# Redesigning a minibinder against a UspA domain protein

The surface covered by the binder was a patchwork of helix, strand and loop on a UspA domain-containing protein from Agrilactobacillus, with both hydrophobic and charged side chains.

Target sequence: MAYKNILIATDGSAQAQKAFDQAVDLAKTFDAKLYIVEVVEPLYYDRSTEVLPAARANAKSDLEKLATTAKGKGLTNFETRQEEGSPREIIAENLPKELNIDLIVISATGRSRTERLLLGSVSDYVSRRAKTQVLIVR

Starting minibinder, 67 residues: RRERERLREEMRRQAEYMRSRSNATTEPIPDPDSGIVVFEFRNADGTVMEFVLRAEQEERFRELLRR

Here is the predicted structure of the unmutated complex.
């Protein structure tokens, strides 16, 4: 019926910011809990000893900034989650099951619908595999 | 009584949110490979929102739009 648990997946990009703003609006409108999630993918980063720790620190900083922004927008019912692993599986399957998510919000990493080749692989996977409703924000 | 009033208010907010979109497609965009349907909304600021549903959820979502 109404959304109760909303997941917003972010990667710190400007496009992710638009998706985040919509997720906050939805959470306030439906009086839902917002889970603000960033996933660090270890296999994406070089094996250098400094690249993965920097990615973790960046994710932590991103989530702290988003938490501050959510509070500034008047949202109190939210939680941040930093995860490590496969973004597609964590966002589409693992967290929705764990947190009883009923709406997943994610940015498209590509352009408009007319530019189909650039739909991000995470967004494409999530929209095809999640059991929940998925909101793609462009 | 209070619970019923809360539920009515939640439904009203939900209906108002759906009606507040500047444009919504009345025909979903199916993807036969995945069994999904897509409803598109455009906000006044130009942001495009695409609700992606499993085909089983389509009728319930349409009920929300009718309000």
């Amino acid at each position: 019926m109404a959304y109760k648990n909303i997941l917003i997946a972010t990667d710190g990009s400007a496009q992710a910011q638009k998706a985040f703003d919509q997720a906050v609006d939805l959470a306030k409108t439906f009086d839902a809990k917002l889970y603000i999630v960033e996933v660090v993918e270890p296999l994406y980063y070089d094996r250098s000893t400094e690249v993965l720790p920097a990615a973790r620190a960046n994710a932590k900083s991103d989530l702290e900034k988003l938490a501050t922004t959510a509070k500034g927008k008047g949202l109190t019912n939210f939680e941040t989650r930093q995860e490590e692993g496969s973004p597609r599986e964590i966002i589409a399957e693992n967290l929705p099951k764990e947190l009883n998510i009923d709406l997943i919000v994610i940015s498209a990493t590509g352009r408009s619908r007319t530019e189909r080749l650039l739909l991000g692989s995470v967004s494409d996977y999530v929209s095809r595999r999640a059991k929940t409703q998925v909101l793609i924000v462009r | 009584r209070r619970e019923r009033e809360r539920l009515r208010e939640e439904m009203r907010r939900q209906a108002e949110y759906m009606r507040s979109r500047s444009n919504a497609t009345t025909e979903p965009i199916p993807d036969p490979d995945s069994g999904i349907v897509v409803f598109e909304f455009r906000n006044a600021d130009g942001t495009v929102m695409e609700f992606v549903l499993r085909a089983e959820q389509e009728e319930r979502f349409r009920e929300l739009l009718r309000r």

All structures and binding outcomes here were computed, and none was measured in an experiment. A script chose the changes, and each candidate was built from and compared with the reference, the best design up to that point. The first reference was the starting design, which had no reliable pose on the target.

## Candidate 1: M11K, R21T, F61Y

Applied to this binder, M11K, R21T and F61Y were predicted to be roughly neutral for binding. Lys11, in the binder's first helix, lay against target Met1, while binder Thr21 and the second helix's Tyr61 found no lasting partner. The starting design remained the reference.

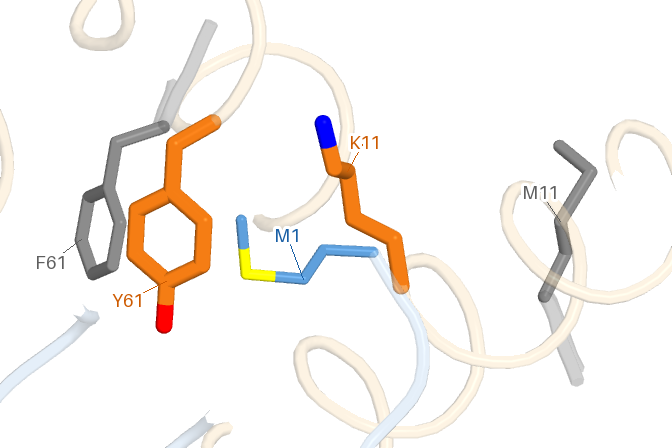
M11K and F61Y near target Met1, with the old binder overlaid on the new pose, old side chains gray, new ones orange and target residues blue. Each close-up shows one of several predicted models, with close polar atoms joined by dashes; only those that persist from model to model count as bonds in the text.

## Candidate 2: R13Q, Y17L, R21I

Carrying R13Q, Y17L and R21I, the modelled complex appeared about as stable as the reference. Of these first-helix residues, only Leu17 engaged, resting on target Leu26. That hydrophobic pairing came with no net gain, and the changes were dropped.

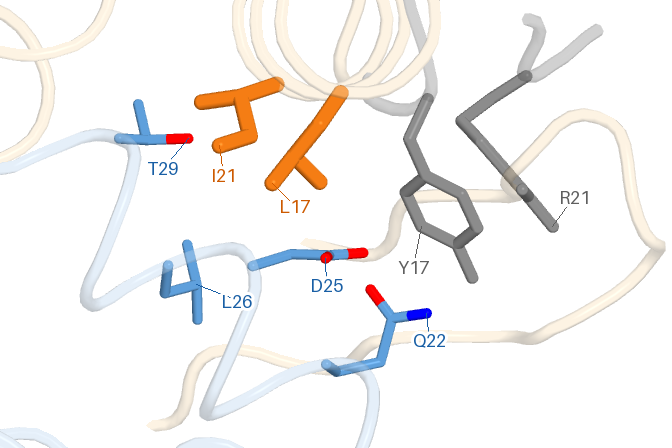
Y17L and R21I near target Gln22, Asp25, Leu26 and Thr29, with the old binder overlaid on the new pose.

## Candidate 3: Q14V, Y17W, M49A

The Q14V, Y17W and M49A changes seemed to hurt predicted binding. They made the binder's first helix more hydrophobic and shortened a side chain on its third strand. Neither design could be placed reliably, so contacts offered no explanation. The reference stood.

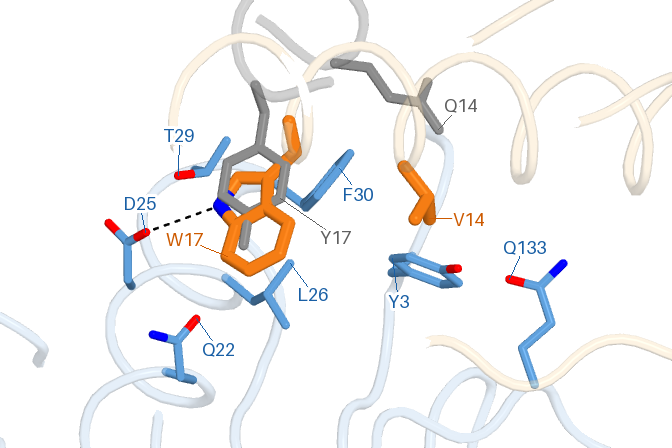
Y17W and Q14V with target Tyr3, Asp25, Leu26, Phe30 and neighbours.

## Candidate 4: Y17Q, N43R, F61H

Y17Q, N43R and F61H were likely, by prediction, detrimental to binding relative to the reference. Each binder helix traded an aromatic residue for a more polar one, and the second strand gained a charge. With the pose still unresolved, the cause was unclear, and nothing was kept.

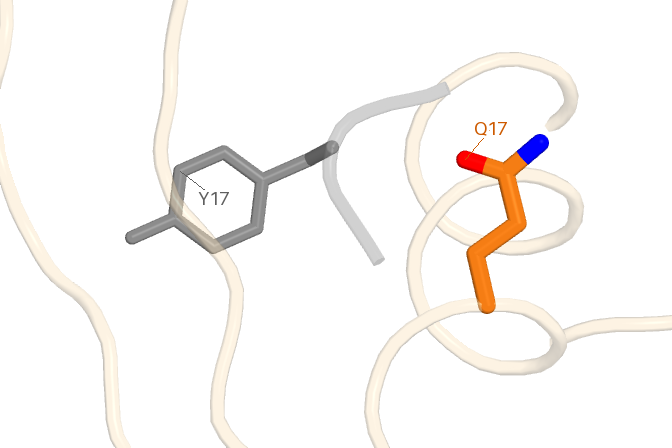
Y17Q, with the old binder overlaid on the new pose and no target residue near enough to draw.

## Candidate 5: Y17W, L53M

After Y17W and L53M, the predicted affinity was higher. A defined pose emerged, with binder Trp17 hydrogen bonding to target Asp25 and lying across Leu26, Thr29 and Phe30. An indole offers both a broad face and a donor, which suits this partly hydrophobic, partly acidic helix. Binder Met53, on the third strand, only grazed target Gln133. Y17W had also appeared in candidate 3, so its context evidently mattered. This design became the reference.

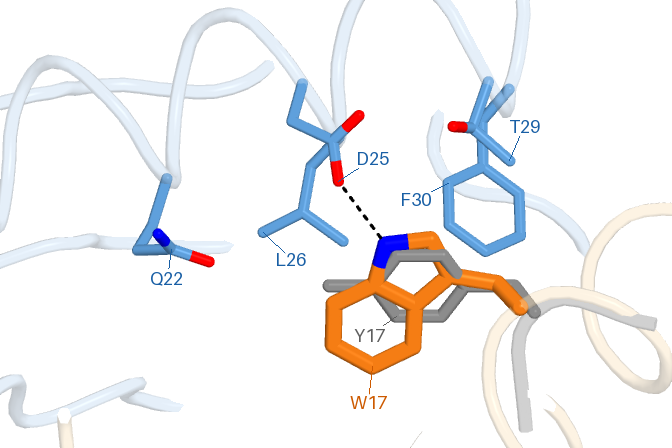
Y17W with target Gln22, Asp25, Leu26, Thr29 and Phe30.

## Candidate 6: E10L, S22A, E40R

I counted E10L, S22A and E40R together as a winner for predicted binding. In the first helix, Glu10 had touched target Ala2, whereas Leu10 met target Tyr3 and Gln133, plausibly a better match for an aromatic neighbour. The pose shifted: binder Arg13 replaced Gln14 against target Phe30, Gln14 moved to target Gln133, and binder Met49 reached target Val137.

Binder loop position 22 stayed unengaged, and Arg40, on the second strand, came near target Arg138. The gain may have come despite those like charges. All three changes were carried forward.

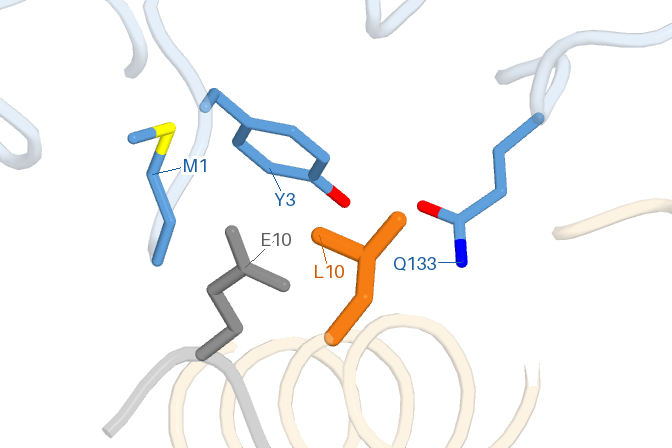
E10L near target Met1, Tyr3 and Gln133, with the old binder overlaid on the new pose.

## Candidate 7: R6Q, E50D, L64F

Applied to the reference, R6Q, E50D and L64F were predicted to benefit binding. On the third strand, Asp50 preserved the glutamate's backbone hydrogen bond with target Ile136 and salt bridge with Arg138, though with less packing. In the second helix, Phe64 reached target Met1 and Phe30 where leucine had no stable contact, a possible source of the gain. Binder position 6 had no steady partner either way. Binder Val52 picked up target Val134, and binder Gln14 left target Gln133. The set was kept.

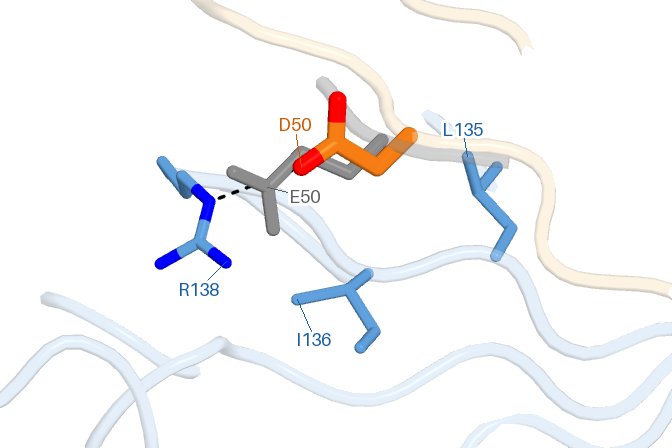
E50D with target Leu135, Ile136 and Arg138.

## Candidate 8: R21Q, D33E, V48I

With R21Q, D33E and V48I, the modelled complex appeared less stable than the reference. Binder Arg21 had formed a salt bridge with target Asp25, while neutral Gln21 merely brushed target Gln22. That lost charge pair seemed the likeliest cause, since binder loop position 33 remained free and Ile48 held target Arg138 as valine had. The reference was retained.

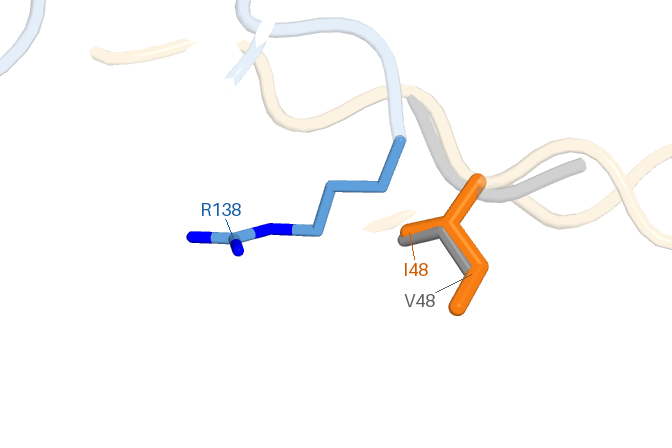
V48I beside target Arg138.

## Candidate 9: D50V, F51M, R60I

The D50V, F51M and R60I changes seemed to weaken predicted binding. Binder Val50 kept the backbone bond to target Ile136 but had no charge to offer target Arg138, a plausible cost. Binder Met51 rested on target Leu135 as phenylalanine had, and Ile60 gave up arginine's faint contact with target Met1. The first helix gained contacts with target Thr29 and Leu135, while binder Val52 left target Ile136. The candidate was discarded.

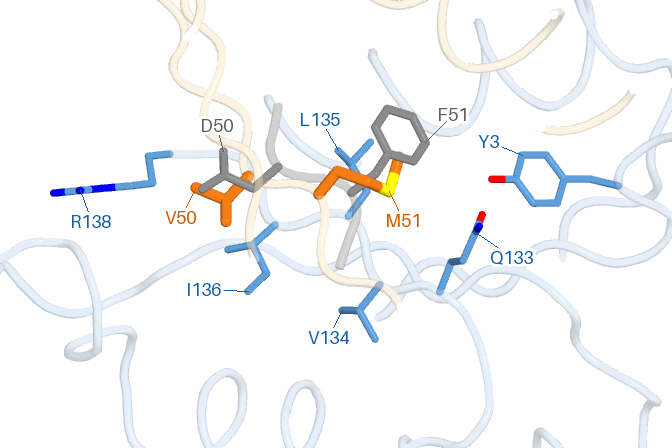
F51M and D50V with target Tyr3, Gln133, Val134, Leu135, Ile136 and Arg138.

## Candidate 10: M11H, Q14M

M11H and Q14M were, relative to the reference, expected to favor binding. Binder Gln14 had leaned on target Thr29 and Phe30, but Met14 reached Tyr3 and Leu103 instead. A long, flexible, nonpolar side chain probably suited that hydrophobic spot. Binder His11 skimmed target Gln133 from a previously idle position, and binder Leu10 gained a backbone hydrogen bond to target Tyr3. Both changes entered the reference.

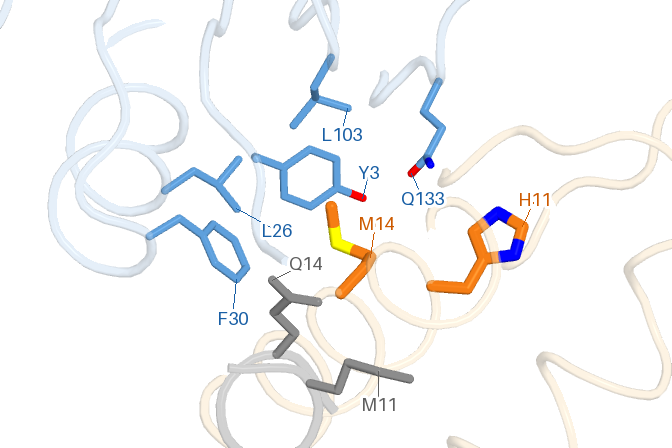
Q14M and M11H near target Tyr3, Leu26, Phe30, Leu103 and Gln133, with the old binder overlaid on the new pose.

## Candidate 11: D31V, R40G, D50M

After D31V, R40G and D50M, the computed affinity was lower. Each removed a charge from a binder strand. Val31 lost the salt bridge to target Arg128, and Met50 lost the one to target Arg138, although it stayed backbone bonded to Ile136 and packed against it. Gly40 removed a possible repulsion with target Arg138 but also a hydrogen bond to the backbone of Arg116. Hydrogen bonds to target Gln22, Thr29 and Arg128 vanished elsewhere. The polar losses probably added up, and the reference stood.

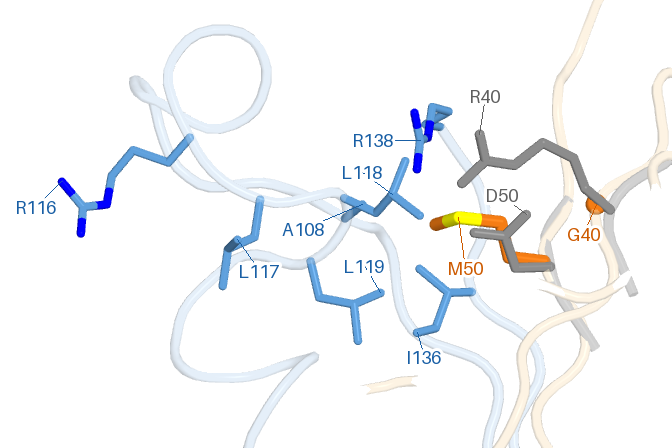
D50M and R40G with target Arg116, Leu117, Ile136, Arg138 and neighbours.

## Candidate 12: R1M, M14V

I counted R1M with M14V as a heavy loser for predicted binding. The binder's first residue had no lasting contact in either form. Val14, short and branched, left target Tyr3 and Leu103 for Phe30, suggesting that it lacked methionine's reach. The pose shifted, and binder Leu10 also moved onto target Phe30, losing its backbone bond to Tyr3. Binder Gln6 and Glu9 came off target Met1. Neither change was kept.

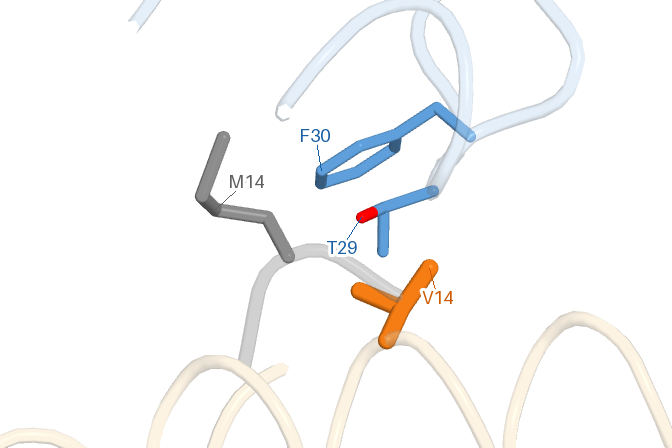
M14V near target Thr29 and Phe30, with the old binder overlaid on the new pose.

## Candidate 13: H11Q, R13Y, W17Y

The H11Q, R13Y and W17Y changes seemed to help predicted binding. Binder Tyr13 kept arginine's contact with target Phe30 and added Met1 and Ala2. Binder Tyr17 gave up tryptophan's contact with target Leu135 but still covered Leu26, Thr29 and Phe30, and hydrogen bonded to Gln22 as well as Asp25. Binder position 11 stayed marginal. The tyrosines' new contacts may have outweighed packing lost at binder Gln6, Phe41 and Met49. This became the reference.

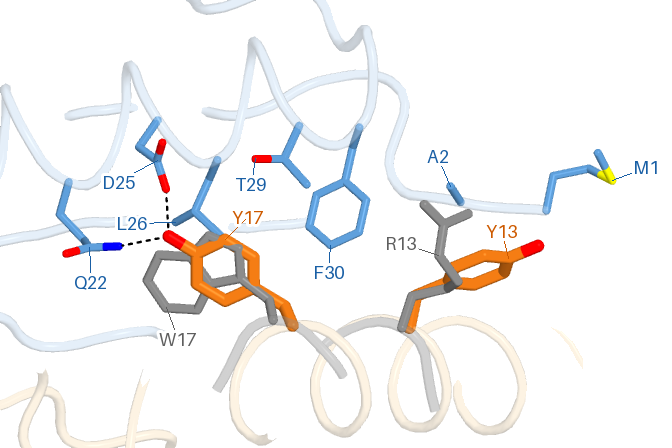
W17Y and R13Y with target Met1, Ala2, Gln22, Asp25, Leu26, Thr29 and Phe30.

## Candidate 14: L10I, M49V

Applied to this reference, L10I and M49V were predicted to be detrimental to binding. Binder Ile10 still lay against target Ala2 and Tyr3 but lost the backbone bond to Tyr3, perhaps because branching near the backbone altered how the helix sat. Binder Val49 retained target Leu135 but no longer reached Gln22. Although binder Met14 gained target Leu135, the pair was dropped.

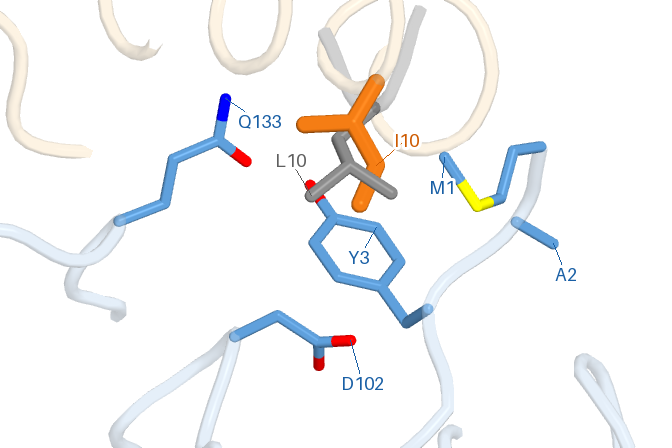
L10I with target Met1, Ala2, Tyr3, Asp102 and Gln133.

## Candidate 15: Y17W, V48I, Q57E

Carrying Y17W, V48I and Q57E, the modelled complex appeared less stable than the reference. Binder Trp17 kept tyrosine's packing and its bond to target Asp25, but not the bond to Gln22. This may reflect that a hydroxyl can both donate and accept, whereas an indole NH only donates. Binder position 48 kept its contacts, and position 57 had no steady ones either way. The reference was unchanged.

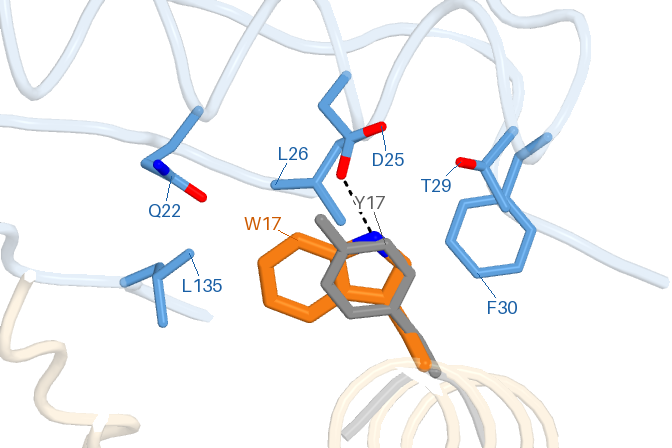
Y17W with target Gln22, Asp25, Leu26, Thr29, Phe30 and Leu135.

## Candidate 16: Y17I, I36L, V48I

Y17I, I36L and V48I were, relative to the reference, expected to be highly detrimental to binding. Binder Ile17, with neither ring nor hydroxyl, lost tyrosine's whole hold on the target helix, the most plausible cause. The pose shifted, pulling binder Leu7 off target Gln133 and binder Leu10 from target Ala2 and its Tyr3 hydrogen bond toward Phe30. Binder position 36 stayed peripheral near target Ser127, and Ile48 still held target Arg138. Nothing was carried forward.

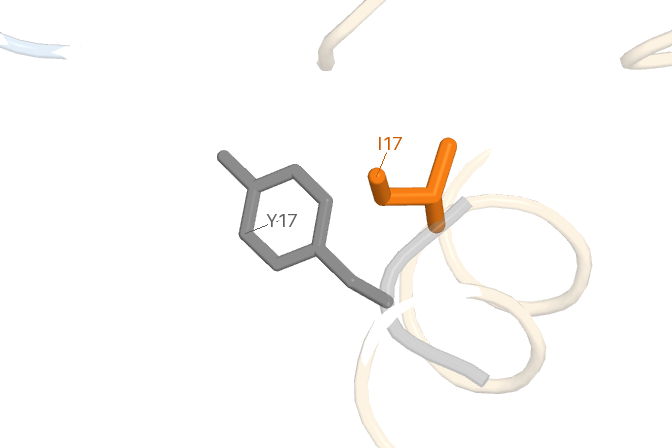
Y17I, with the old binder overlaid on the new pose and no target residue within drawing range.

## Candidate 17: L10W, Q11N, T47L

After L10W, Q11N and T47L, the predicted affinity was far lower. Binder Trp10 sat on target Phe30 instead of Ala2 and Tyr3, possibly too bulky for leucine's place, and Asn11 lost glutamine's light contacts. Binder Leu7 left target Gln133, Met14 left target Leu103, and Tyr17 lost its bond to target Asp25. On the third strand, Leu47 packed against target Lys18, Gln22 and Val137 where threonine had only skimmed the surface, but this did not compensate. The candidate was rejected.

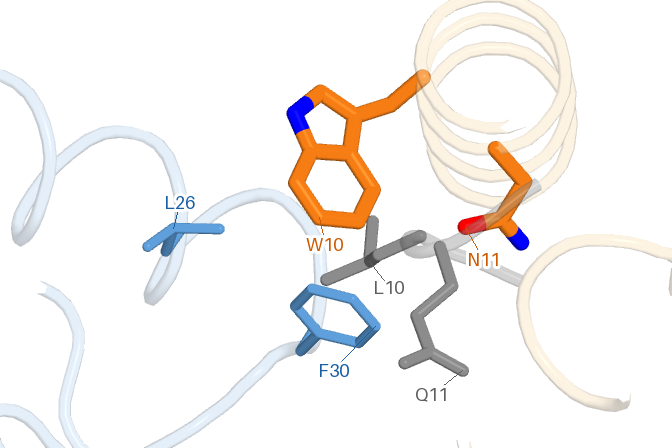
L10W and Q11N near target Leu26 and Phe30, with the old binder overlaid on the new pose.

## The resulting design

Candidate 13 was the best overall, predicted to bind far better than the start and with a confidently modelled interface. It differed from the start by R6Q, E10L, M11Q, R13Y, Q14M, S22A, E40R, E50D, L53M and L64F.

Final sequence: RREREQLRELQRYMAEYMRSRANATTEPIPDPDSGIVVFRFRNADGTVMDFVMRAEQEERFREFLRR

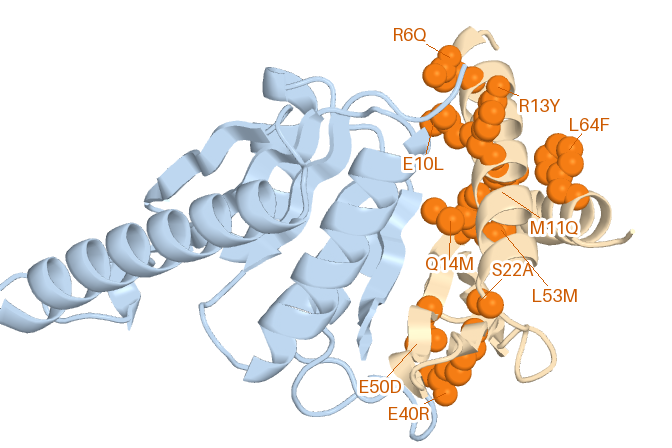
The whole final complex, with the target pale blue, the binder pale orange and side chains that differ from the start as orange spheres.

## What the predictions favored

Changes always came in groups, so these preferences were inferred. Along the binder's first helix, the predictions favored leucine at 10 against target Ala2 and Tyr3, tyrosine at 13 over target Met1 and Phe30, and methionine at 14 reaching target Leu103. Binder position 17 did best with a hydrogen-bonding aromatic, preferably tyrosine, facing target Gln22, Asp25 and Leu26, while arginine at 21 paired with that aspartate.

Binder positions 48, 50 and 52 bonded backbone to backbone with target Arg138, Ile136 and Val134, and the intervening binder Met49 and Phe51 covered target Leu135. Acidic side chains at binder positions 31 and 50 matched target Arg128 and Arg138.

The predictions disfavored candidates that removed these salt bridges, and those with isoleucine at 10 or 48, though contacts did not explain the latter. The largest losses accompanied tryptophan at 10, valine at 14 and isoleucine at 17, making these the binder substitutions most worth avoiding.